User: How does a small protein grip a helical surface where nonpolar side chains lie among charged ones? The target is an HxlR family transcriptional regulator from Streptomyces, and the binder is a 67-residue minibinder.

Target: MLLAHGQAAVHRQDLETLDLVGDKWSMLVIGALAVGDARCSDLDTTIPAISRRMLTLTLKRLQRSGLVDRTAYAEVPPRVEYSLTGLGASLLSAIEPLAAWSAEQRTEIRRHQDAYDMSATRST

Starting binder: PGLEPLIDALPGIEPDERRELLRASDRHVRAWEGLDTGESDLPEALEALRDFVRVVRRVHAAIAARA

Computed backbone of the complex, before any changes:
Amino acid sequence: MLLAHGQAAVHRQDLETLDLVGDKWSMLVIGALAVGDARCSDLDTTIPAISRRMLTLTLKRLQRSGLVDRTAYAEVPPRVEYSLTGLGASLLSAIEPLAAWSAEQRTEIRRHQDAYDMSATRST
Amino acid sequence: PGLEPLIDALPGIEPDERRELLRASDRHVRAWEGLDTGESDLPEALEALRDFVRVVRRVHAAIAARA
């Protein structure tokens, strides 16, 4: 089971990476920070759809993964700024080929999805 | 020169610009939520993300031009 255990750990890591890419809030935050550094309030303004609570959770997740840096300046009250890291920027760049591939194959993908859905409906 | 950080720019945002950001971010949110139901697809969701970034850049540049 050592090989299966090691393989399970690798698959969990891959799923965590995919969770970051598939999270709608993470990608919006990364996109905004690609334009410029921001405080939490600036991100609230830039992404009006996100709640403050969800924004805070998203920023913590991105910081934990090294995609975003948090800098606290010793002021009264303390000023906190967020910035996109090189790793965060590389993730955004890695999505571009996927987006291009998806756009190129959109008709083909939809055709297969429609056929599957028709078959699944008929089988029920 | 280069664009300022969002920190220095966004205090100058106009109501129309804020509405554009809301529409673009909401479009992305809906596209990603729709992946599970099949109401959207991956190209749509990624295009919505690209559009959101484009709107952020445009709004930021417009604010900078007024400064």
């Amino acid at each position: 089971m050592l090989l299966a255990h090691g393989q399970a750990a690798v698959h969990r890591q891959d799923l965590e990476t995919l969770d970051l890419v598939g999270d709608k809030w993470s990608m919006l935050v990364i996109g905004a920070l690609a334009v410029g550094d921001a405080r939490c309030s600036d991100l609230d303004t830039t992404i009006p759809a996100i709640s403050r609570r969800m924004l805070t959770l998203t920023l913590k997740r991105l910081q934990r993964s090294g995609l975003v840096d948090r800098t606290a300046y010793a002021e009264v009250p303390p000023r906190v700024e967020y910035s996109l890291t090189g790793l965060g920027a590389s993730l955004l760049s890695a999505i571009e080929p996927l987006a291009a591939w998806s756009a190129e194959q959109r008709t083909e993908i939809r055709r297969h999805q429609d056929a599957y859905d028709m078959s699944a409906t008929r089988s029920t | 020169p280069g664009l300022e950080p969002l920190i220095d720019a966004l205090p100058g945002i106009e109501p129309d610009e804020r509405r554009e950001l809301l529409r673009a971010s909401d479009r992305h949110v809906r596209a990603w939520e729709g992946l599970d139901t099949g109401e959207s697809d991956l190209p749509e969701a990624l295009e919505a993300l690209r559009d959101f970034v484009r709107v952020v850049r445009r709004v930021h540049a417009a604010i900078a031009a007024r400064a």

Expert: It has to cover nonpolar surface without stranding charges away from water. Every structure and binding outcome here is computed, not measured. Each trial edits the parent, meaning the best binder so far.

User: The binder's loop residue Asp41 forms a salt bridge with target Arg110. What does Asp41Asn do?

Expert: Predicted binding is weaker. Asn41 only grazes target Arg106, so a negative charge near these arginines may be useful.

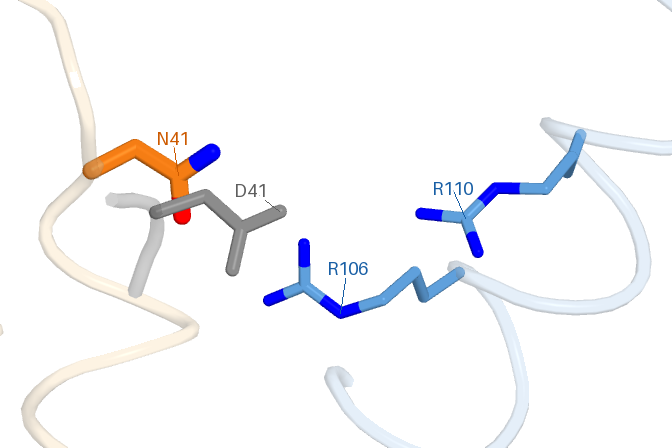
Asp41Asn near target Arg106 and Arg110, with the old side chain gray, the new one orange and target residues blue. Dashes in these pictures mark polar contacts in a single prediction; the discussion ignores those that don't recur across predictions.

User: What about Trp32Leu with Arg50Gln? Trp32 in helix 2 rests on target Gly22 and Lys24, and Arg50 in helix 3 pairs with target Glu96.

Expert: This comes out ahead in the prediction and becomes the parent. Leu32 keeps the same partners, while Gln50 touches Glu96 without a salt bridge. Binder Asp41 also loses its bridge. The contacts do not explain the gain.

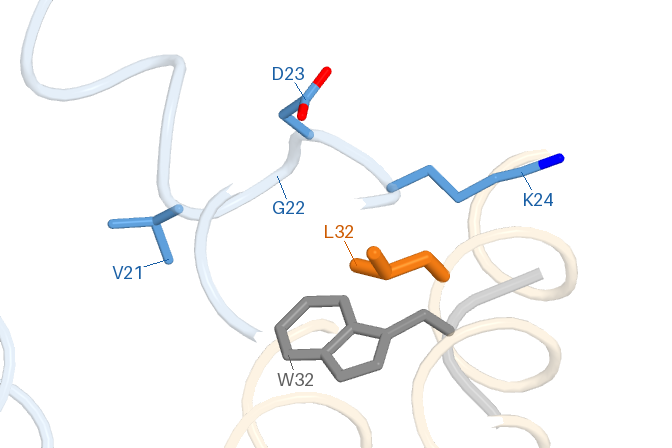
Trp32Leu beside target Gly22 and Lys24.

User: And Leu21Val with Asp41Tyr? Leu21 in helix 2 touches target Thr46 and Pro48, while Asp41 now grazes target Arg106.

Expert: Predicted binding is much weaker. Val21 keeps only Thr46, and Tyr41 finds no lasting partner. Shorter reach, lost charge or both could be responsible.

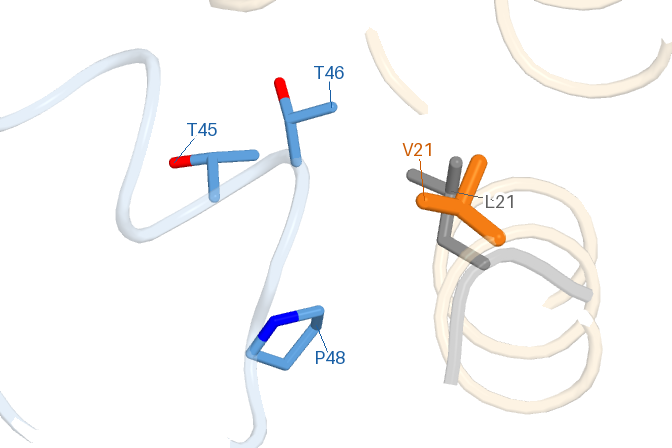
Leu21Val near target Thr46 and Pro48.

User: Phe52 in helix 3 lies against target Leu28. How does Phe52His fare?

Expert: It falls far behind in the prediction, with no reliable placement of the binder. In this parent's arrangement, polar histidine may be a poor partner for the target's leucine.

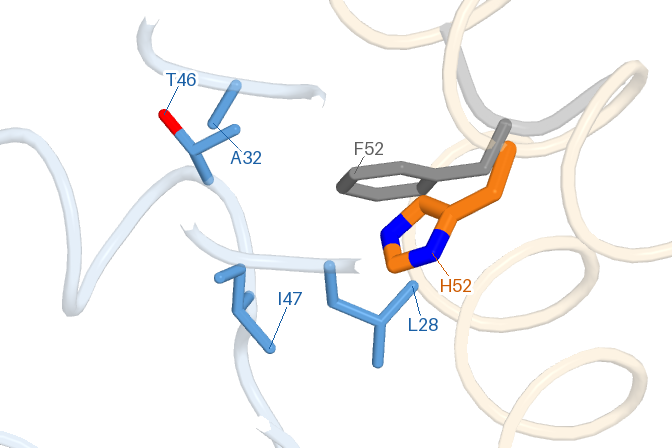
Phe52His overlaid on the parent's pose, near target Leu28 and Thr46.

User: Suppose Val29Met, Leu46Ala and Phe52Met come together. On the target, helix 2's Val29 touches Lys24 and Trp25, helix 3's Leu46 touches Ile95, Leu98 and Ala99, and Phe52 touches Leu28.

Expert: Predicted binding is far weaker, and the binder's position is uncertain. Alanine may leave a nonpolar patch uncovered, though either methionine could contribute.

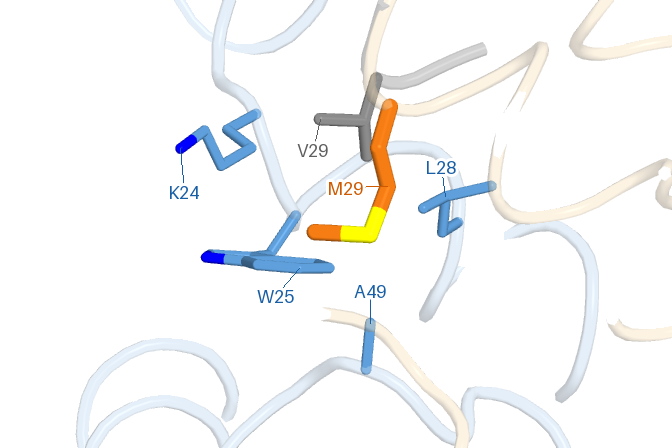
Val29Met overlaid on the parent's pose, near target Lys24 and Trp25.

User: What of His28Arg with Leu46Lys? His28 in helix 2 touches target Leu28, and binder Leu46 covers that same patch.

Expert: The pair comes out far behind in the prediction, without a dependable pose. Burying lysine's charge is a plausible cost, but the arginine's effect cannot be separated out.

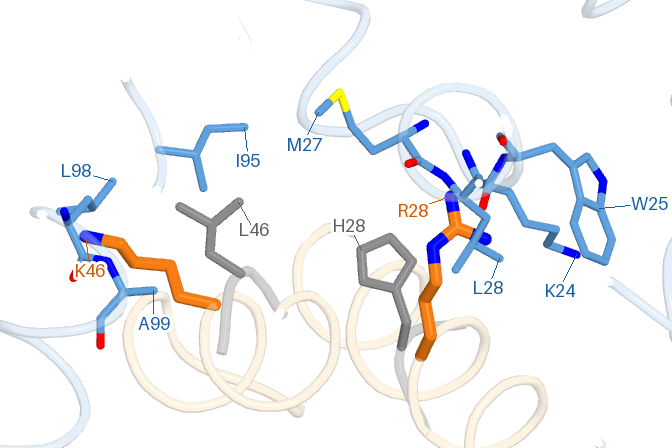
Leu46Lys and His28Arg overlaid on the parent's pose, with target Leu28, Ile95, Leu98 and Ala99.

User: Glu33 in helix 2 has a salt bridge to target Lys24. What happens with Glu33Leu?

Expert: Predicted binding is stronger, and the edit is carried forward. The binder shifts, with Leu33 against target Lys24, Trp25, Leu28 and Pro48. Binder Leu3 and Leu6 gain target Ala32, while binder Leu10, Leu21 and Leu22 give up contacts. Covering this largely nonpolar patch probably outweighs a salt bridge that competes with water.

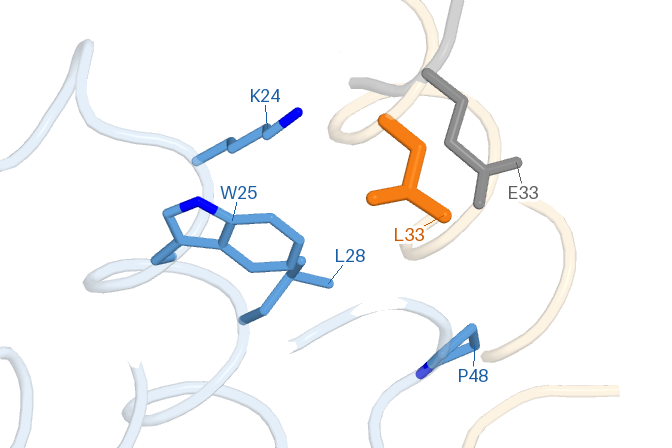
Glu33Leu with target Lys24, Trp25, Leu28 and Pro48, the old binder overlaid on the new pose.

User: How about Leu6Trp with Arg57Pro? Leu6 in helix 1 touches target Ala32, Val35 and Thr46. Arg57 in helix 3 hydrogen-bonds to target Ser93 and the Ala89 backbone.

Expert: The prediction puts this far behind. Trp6 bonds to the target's Asp37 backbone and touches its Ala38, Asp42, Leu43 and Thr46, but Pro57 holds no contact. Proline cannot donate arginine's hydrogen bonds and may also distort the helix.

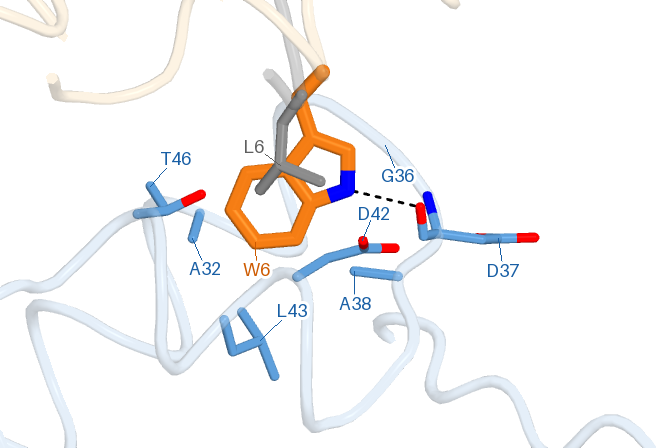
Leu6Trp among target Asp37, Ala38, Asp42, Leu43 and Thr46.

User: And Glu44Asp with Phe52Val, both in helix 3? Glu44 brushes target Arg106, and Phe52 now sits on target Gly31 and Val35.

Expert: Predicted binding is much weaker. Asp44 gains a salt bridge to Arg106, but Val52 scarcely reaches the ring's former partners, and binder Leu6, Leu10 and Arg57 lose contacts. Valine may be too short here.

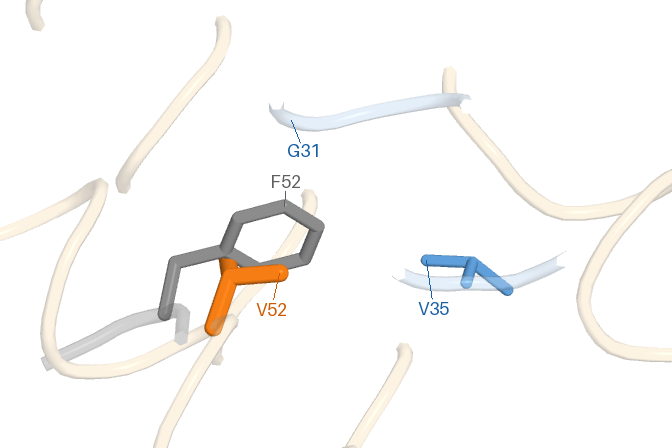
Phe52Val beside target Gly31 and Val35.

User: What do Leu10Phe and Gln50Met do? Loop residue Leu10 touches target Val35, and Gln50 touches target Glu96 and Ala99.

Expert: They come out behind in the prediction. Phe10 keeps Val35 and Met50 adds target Leu92 and Ile95, yet binder Arg57 loses its hydrogen bonds. The added packing may not repay losses elsewhere.

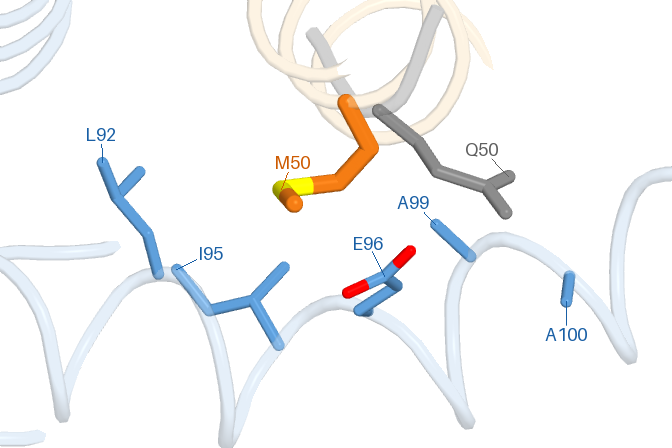
Gln50Met near target Leu92, Ile95, Glu96 and Ala99.

User: In helix 1, Leu3 and Leu6 both touch target Ala32 and Thr46, and Leu6 also reaches Val35. What about Leu3Phe with Leu6Lys?

Expert: Binding is predicted to be far weaker. Phe3 has no stable contact, and Lys6 only skims target Asp42 and Thr45. Losing the leucines' nonpolar packing is the likely cost.

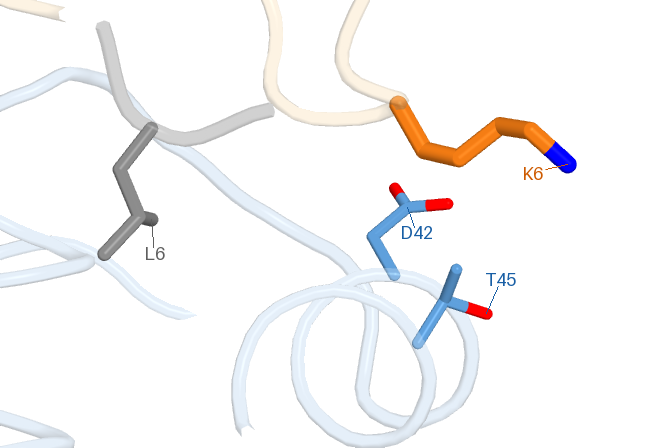
Leu6Lys near target Asp42 and Thr45, the old binder overlaid on the new pose.

User: And Glu4Asp with Asp41Leu? Glu4 in helix 1 has no lasting target partner, and Asp41 still grazes target Arg106.

Expert: This lands far behind in the prediction, with no trustworthy pose. Such sparse contacts do not explain it, although every trial removing Asp41 has lost ground.

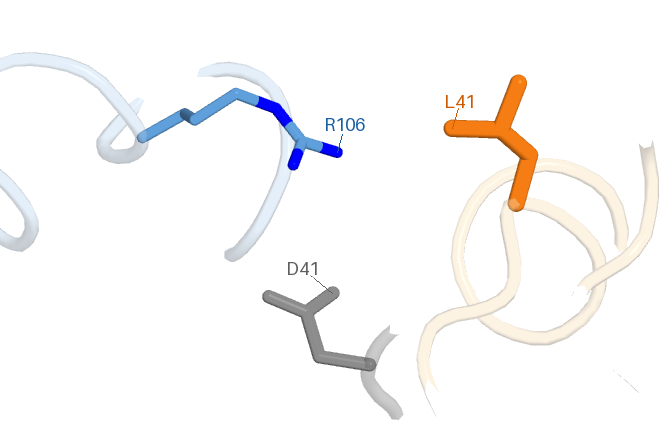
Asp41Leu overlaid on the parent's pose, near target Arg106.

User: What about Ser25Gly, Leu32Trp and Phe52His together? Ser25 in helix 2 holds no target contact, Leu32 touches target Lys24, Met27 and Leu28, and Phe52 touches target Gly31 and Val35.

Expert: Predicted binding is stronger, and all three enter the parent. Gly25 stays unengaged, Trp32 keeps leucine's partners, and His52 touches Gly31 and hydrogen-bonds to its backbone. The earlier shift in pose may give histidine a polar partner it lacked before, but no single edit can take the credit.

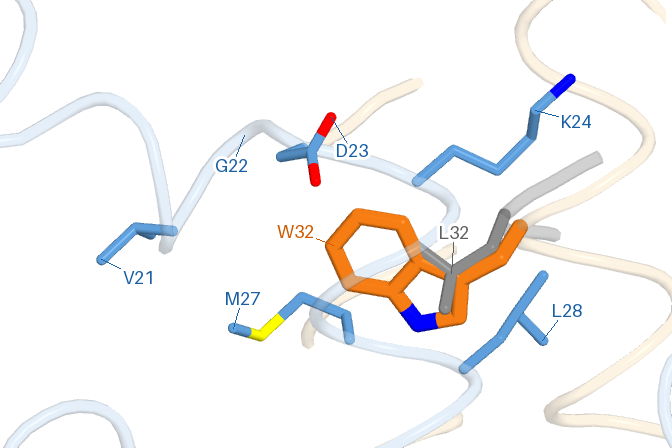
Leu32Trp beside target Lys24, Met27 and Leu28.

User: Binder Leu10 touches target Val35, and binder Leu46 touches target Ala99. How does Leu10Ala with Leu46Phe fare?

Expert: It comes out far behind in the prediction, and the binder cannot be placed reliably. Alanine may be too small, phenylalanine too bulky, or both.

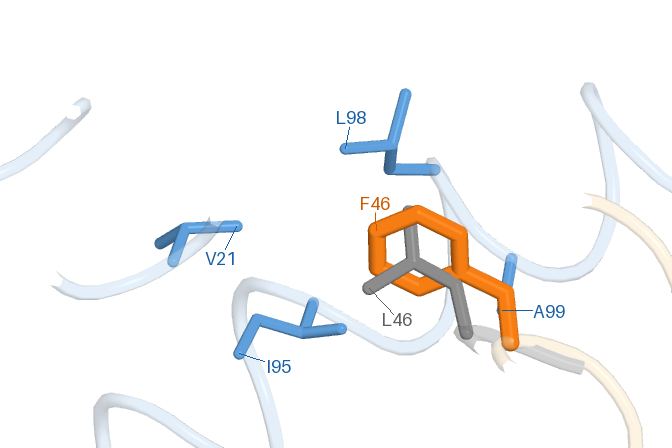
Leu46Phe near target Ile95, Leu98 and Ala99.

User: And Leu33Tyr with Arg57Phe? Leu33 covers target Trp25, Leu28 and Pro48, while Arg57 bonds to target Ala89 and Ser93.

Expert: Predicted binding is much weaker. Tyr33 trades Trp25 for target Ala49, and Phe57 merely brushes target Ala89, Leu92 and Ser93. Lost hydrogen bonds and a poorer fit for tyrosine could both matter.

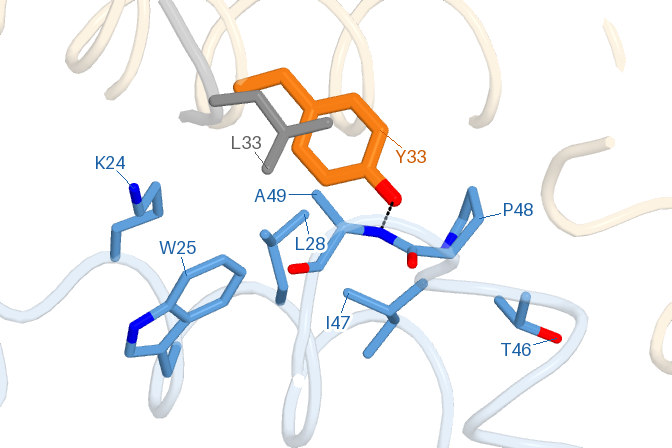
Leu33Tyr near target Trp25, Leu28, Pro48 and Ala49.

User: What of Val29Ala, Trp32Asn and Glu47Asp? Val29 touches target Leu28 and Pro48, and Trp32 covers target Lys24, Met27 and Leu28. Glu47 in helix 3 touches target Ala103 and pairs with Arg106.

Expert: The prediction places this behind the parent. Ala29 grazes Leu28, Asn32 keeps only Leu28, and Asp47 skims target Ala99 with no salt bridge. All three are smaller, so lost reach is a likely cause.

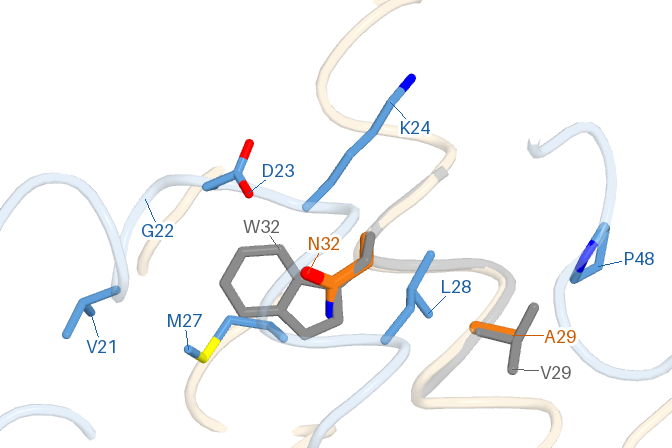
Trp32Asn and Val29Ala near target Lys24, Met27, Leu28 and Pro48.

User: Binder Gln50 now bonds to the target's Leu92 backbone and touches its Glu96 and Ala99. What does Gln50Arg do?

Expert: Predicted binding is essentially unchanged, so the parent stays. Arg50 keeps the packing but not the hydrogen bond. A new salt bridge from binder Arg54 to Glu96 may compensate.

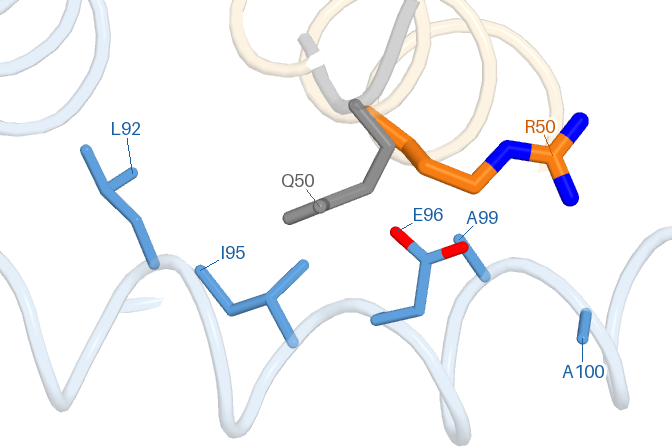
Gln50Arg near target Leu92, Glu96 and Ala99.

User: And Asp36Ala, Gln50Ile and Arg57Phe? Asp36 in helix 2 pairs with target Lys24, Gln50 bonds to target Leu92, and Arg57 to target Ala89 and Ser93.

Expert: Predicted binding is weaker. Ala36 hardly reaches Lys24, Ile50 lies against target Leu92, Ile95, Glu96 and Ala99, and Phe57 has no lasting contact. The extra packing probably cannot replace the lost polar interactions.

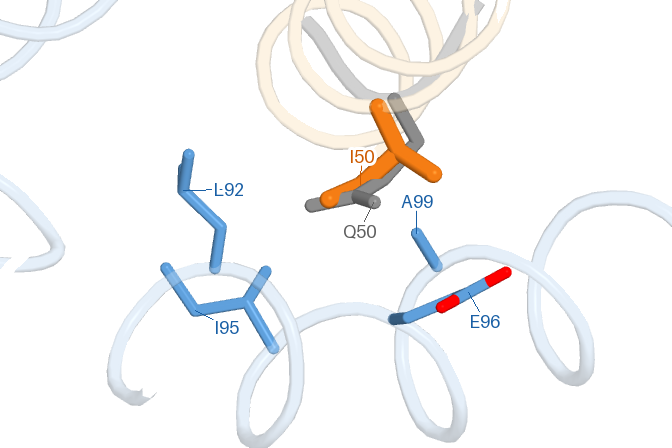
Gln50Ile among target Leu92, Ile95, Glu96 and Ala99.

User: Which design is best overall?

Expert: The one carrying Ser25Gly, Glu33Leu, Arg50Gln and Phe52His, with Trp32 restored. Its predicted binding is far stronger than the starting binder's, and its interface is modelled with confidence.

Final binder: PGLEPLIDALPGIEPDERRELLRAGDRHVRAWLGLDTGESDLPEALEALQDHVRVVRRVHAAIAARA

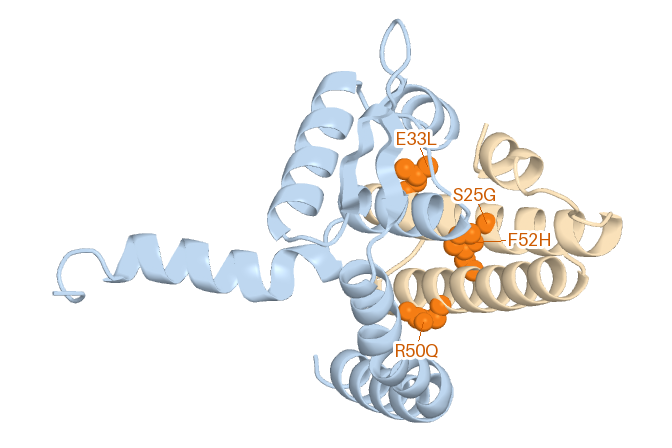
The final complex, with the target pale blue, the binder pale orange and side chains that differ from the start as orange spheres.

User: So what does this target want from a binder?

Expert: The predictions favor nonpolar side chains at binder positions 29, 32 and 33, covering the target's Trp25, Met27, Leu28 and Pro48. Leu33 has the clearest support, since it helps as a lone edit. They also favor binder leucines at 3, 6 and 10 around target Ala32 and Val35, and at 46 against target Ala99.

Around this packing, they favor polar groups that reach a partner: binder Asp36 to target Lys24, Glu47 to target Arg106, and Arg57 to target Ala89 and Ser93. Binder Asp41 is worth keeping despite its scant contact, and position 50 accepts glutamine or arginine. Binder His52 appears to suit the pose in which it meets the target's Gly31 backbone.

They disfavor charge at binder positions 6 and 46, shrinking the packing residues, swapping those leucines or Leu33 for aromatic rings, and proline or phenylalanine at 57. Most of these preferences come from combined edits, so each position's share remains an inference.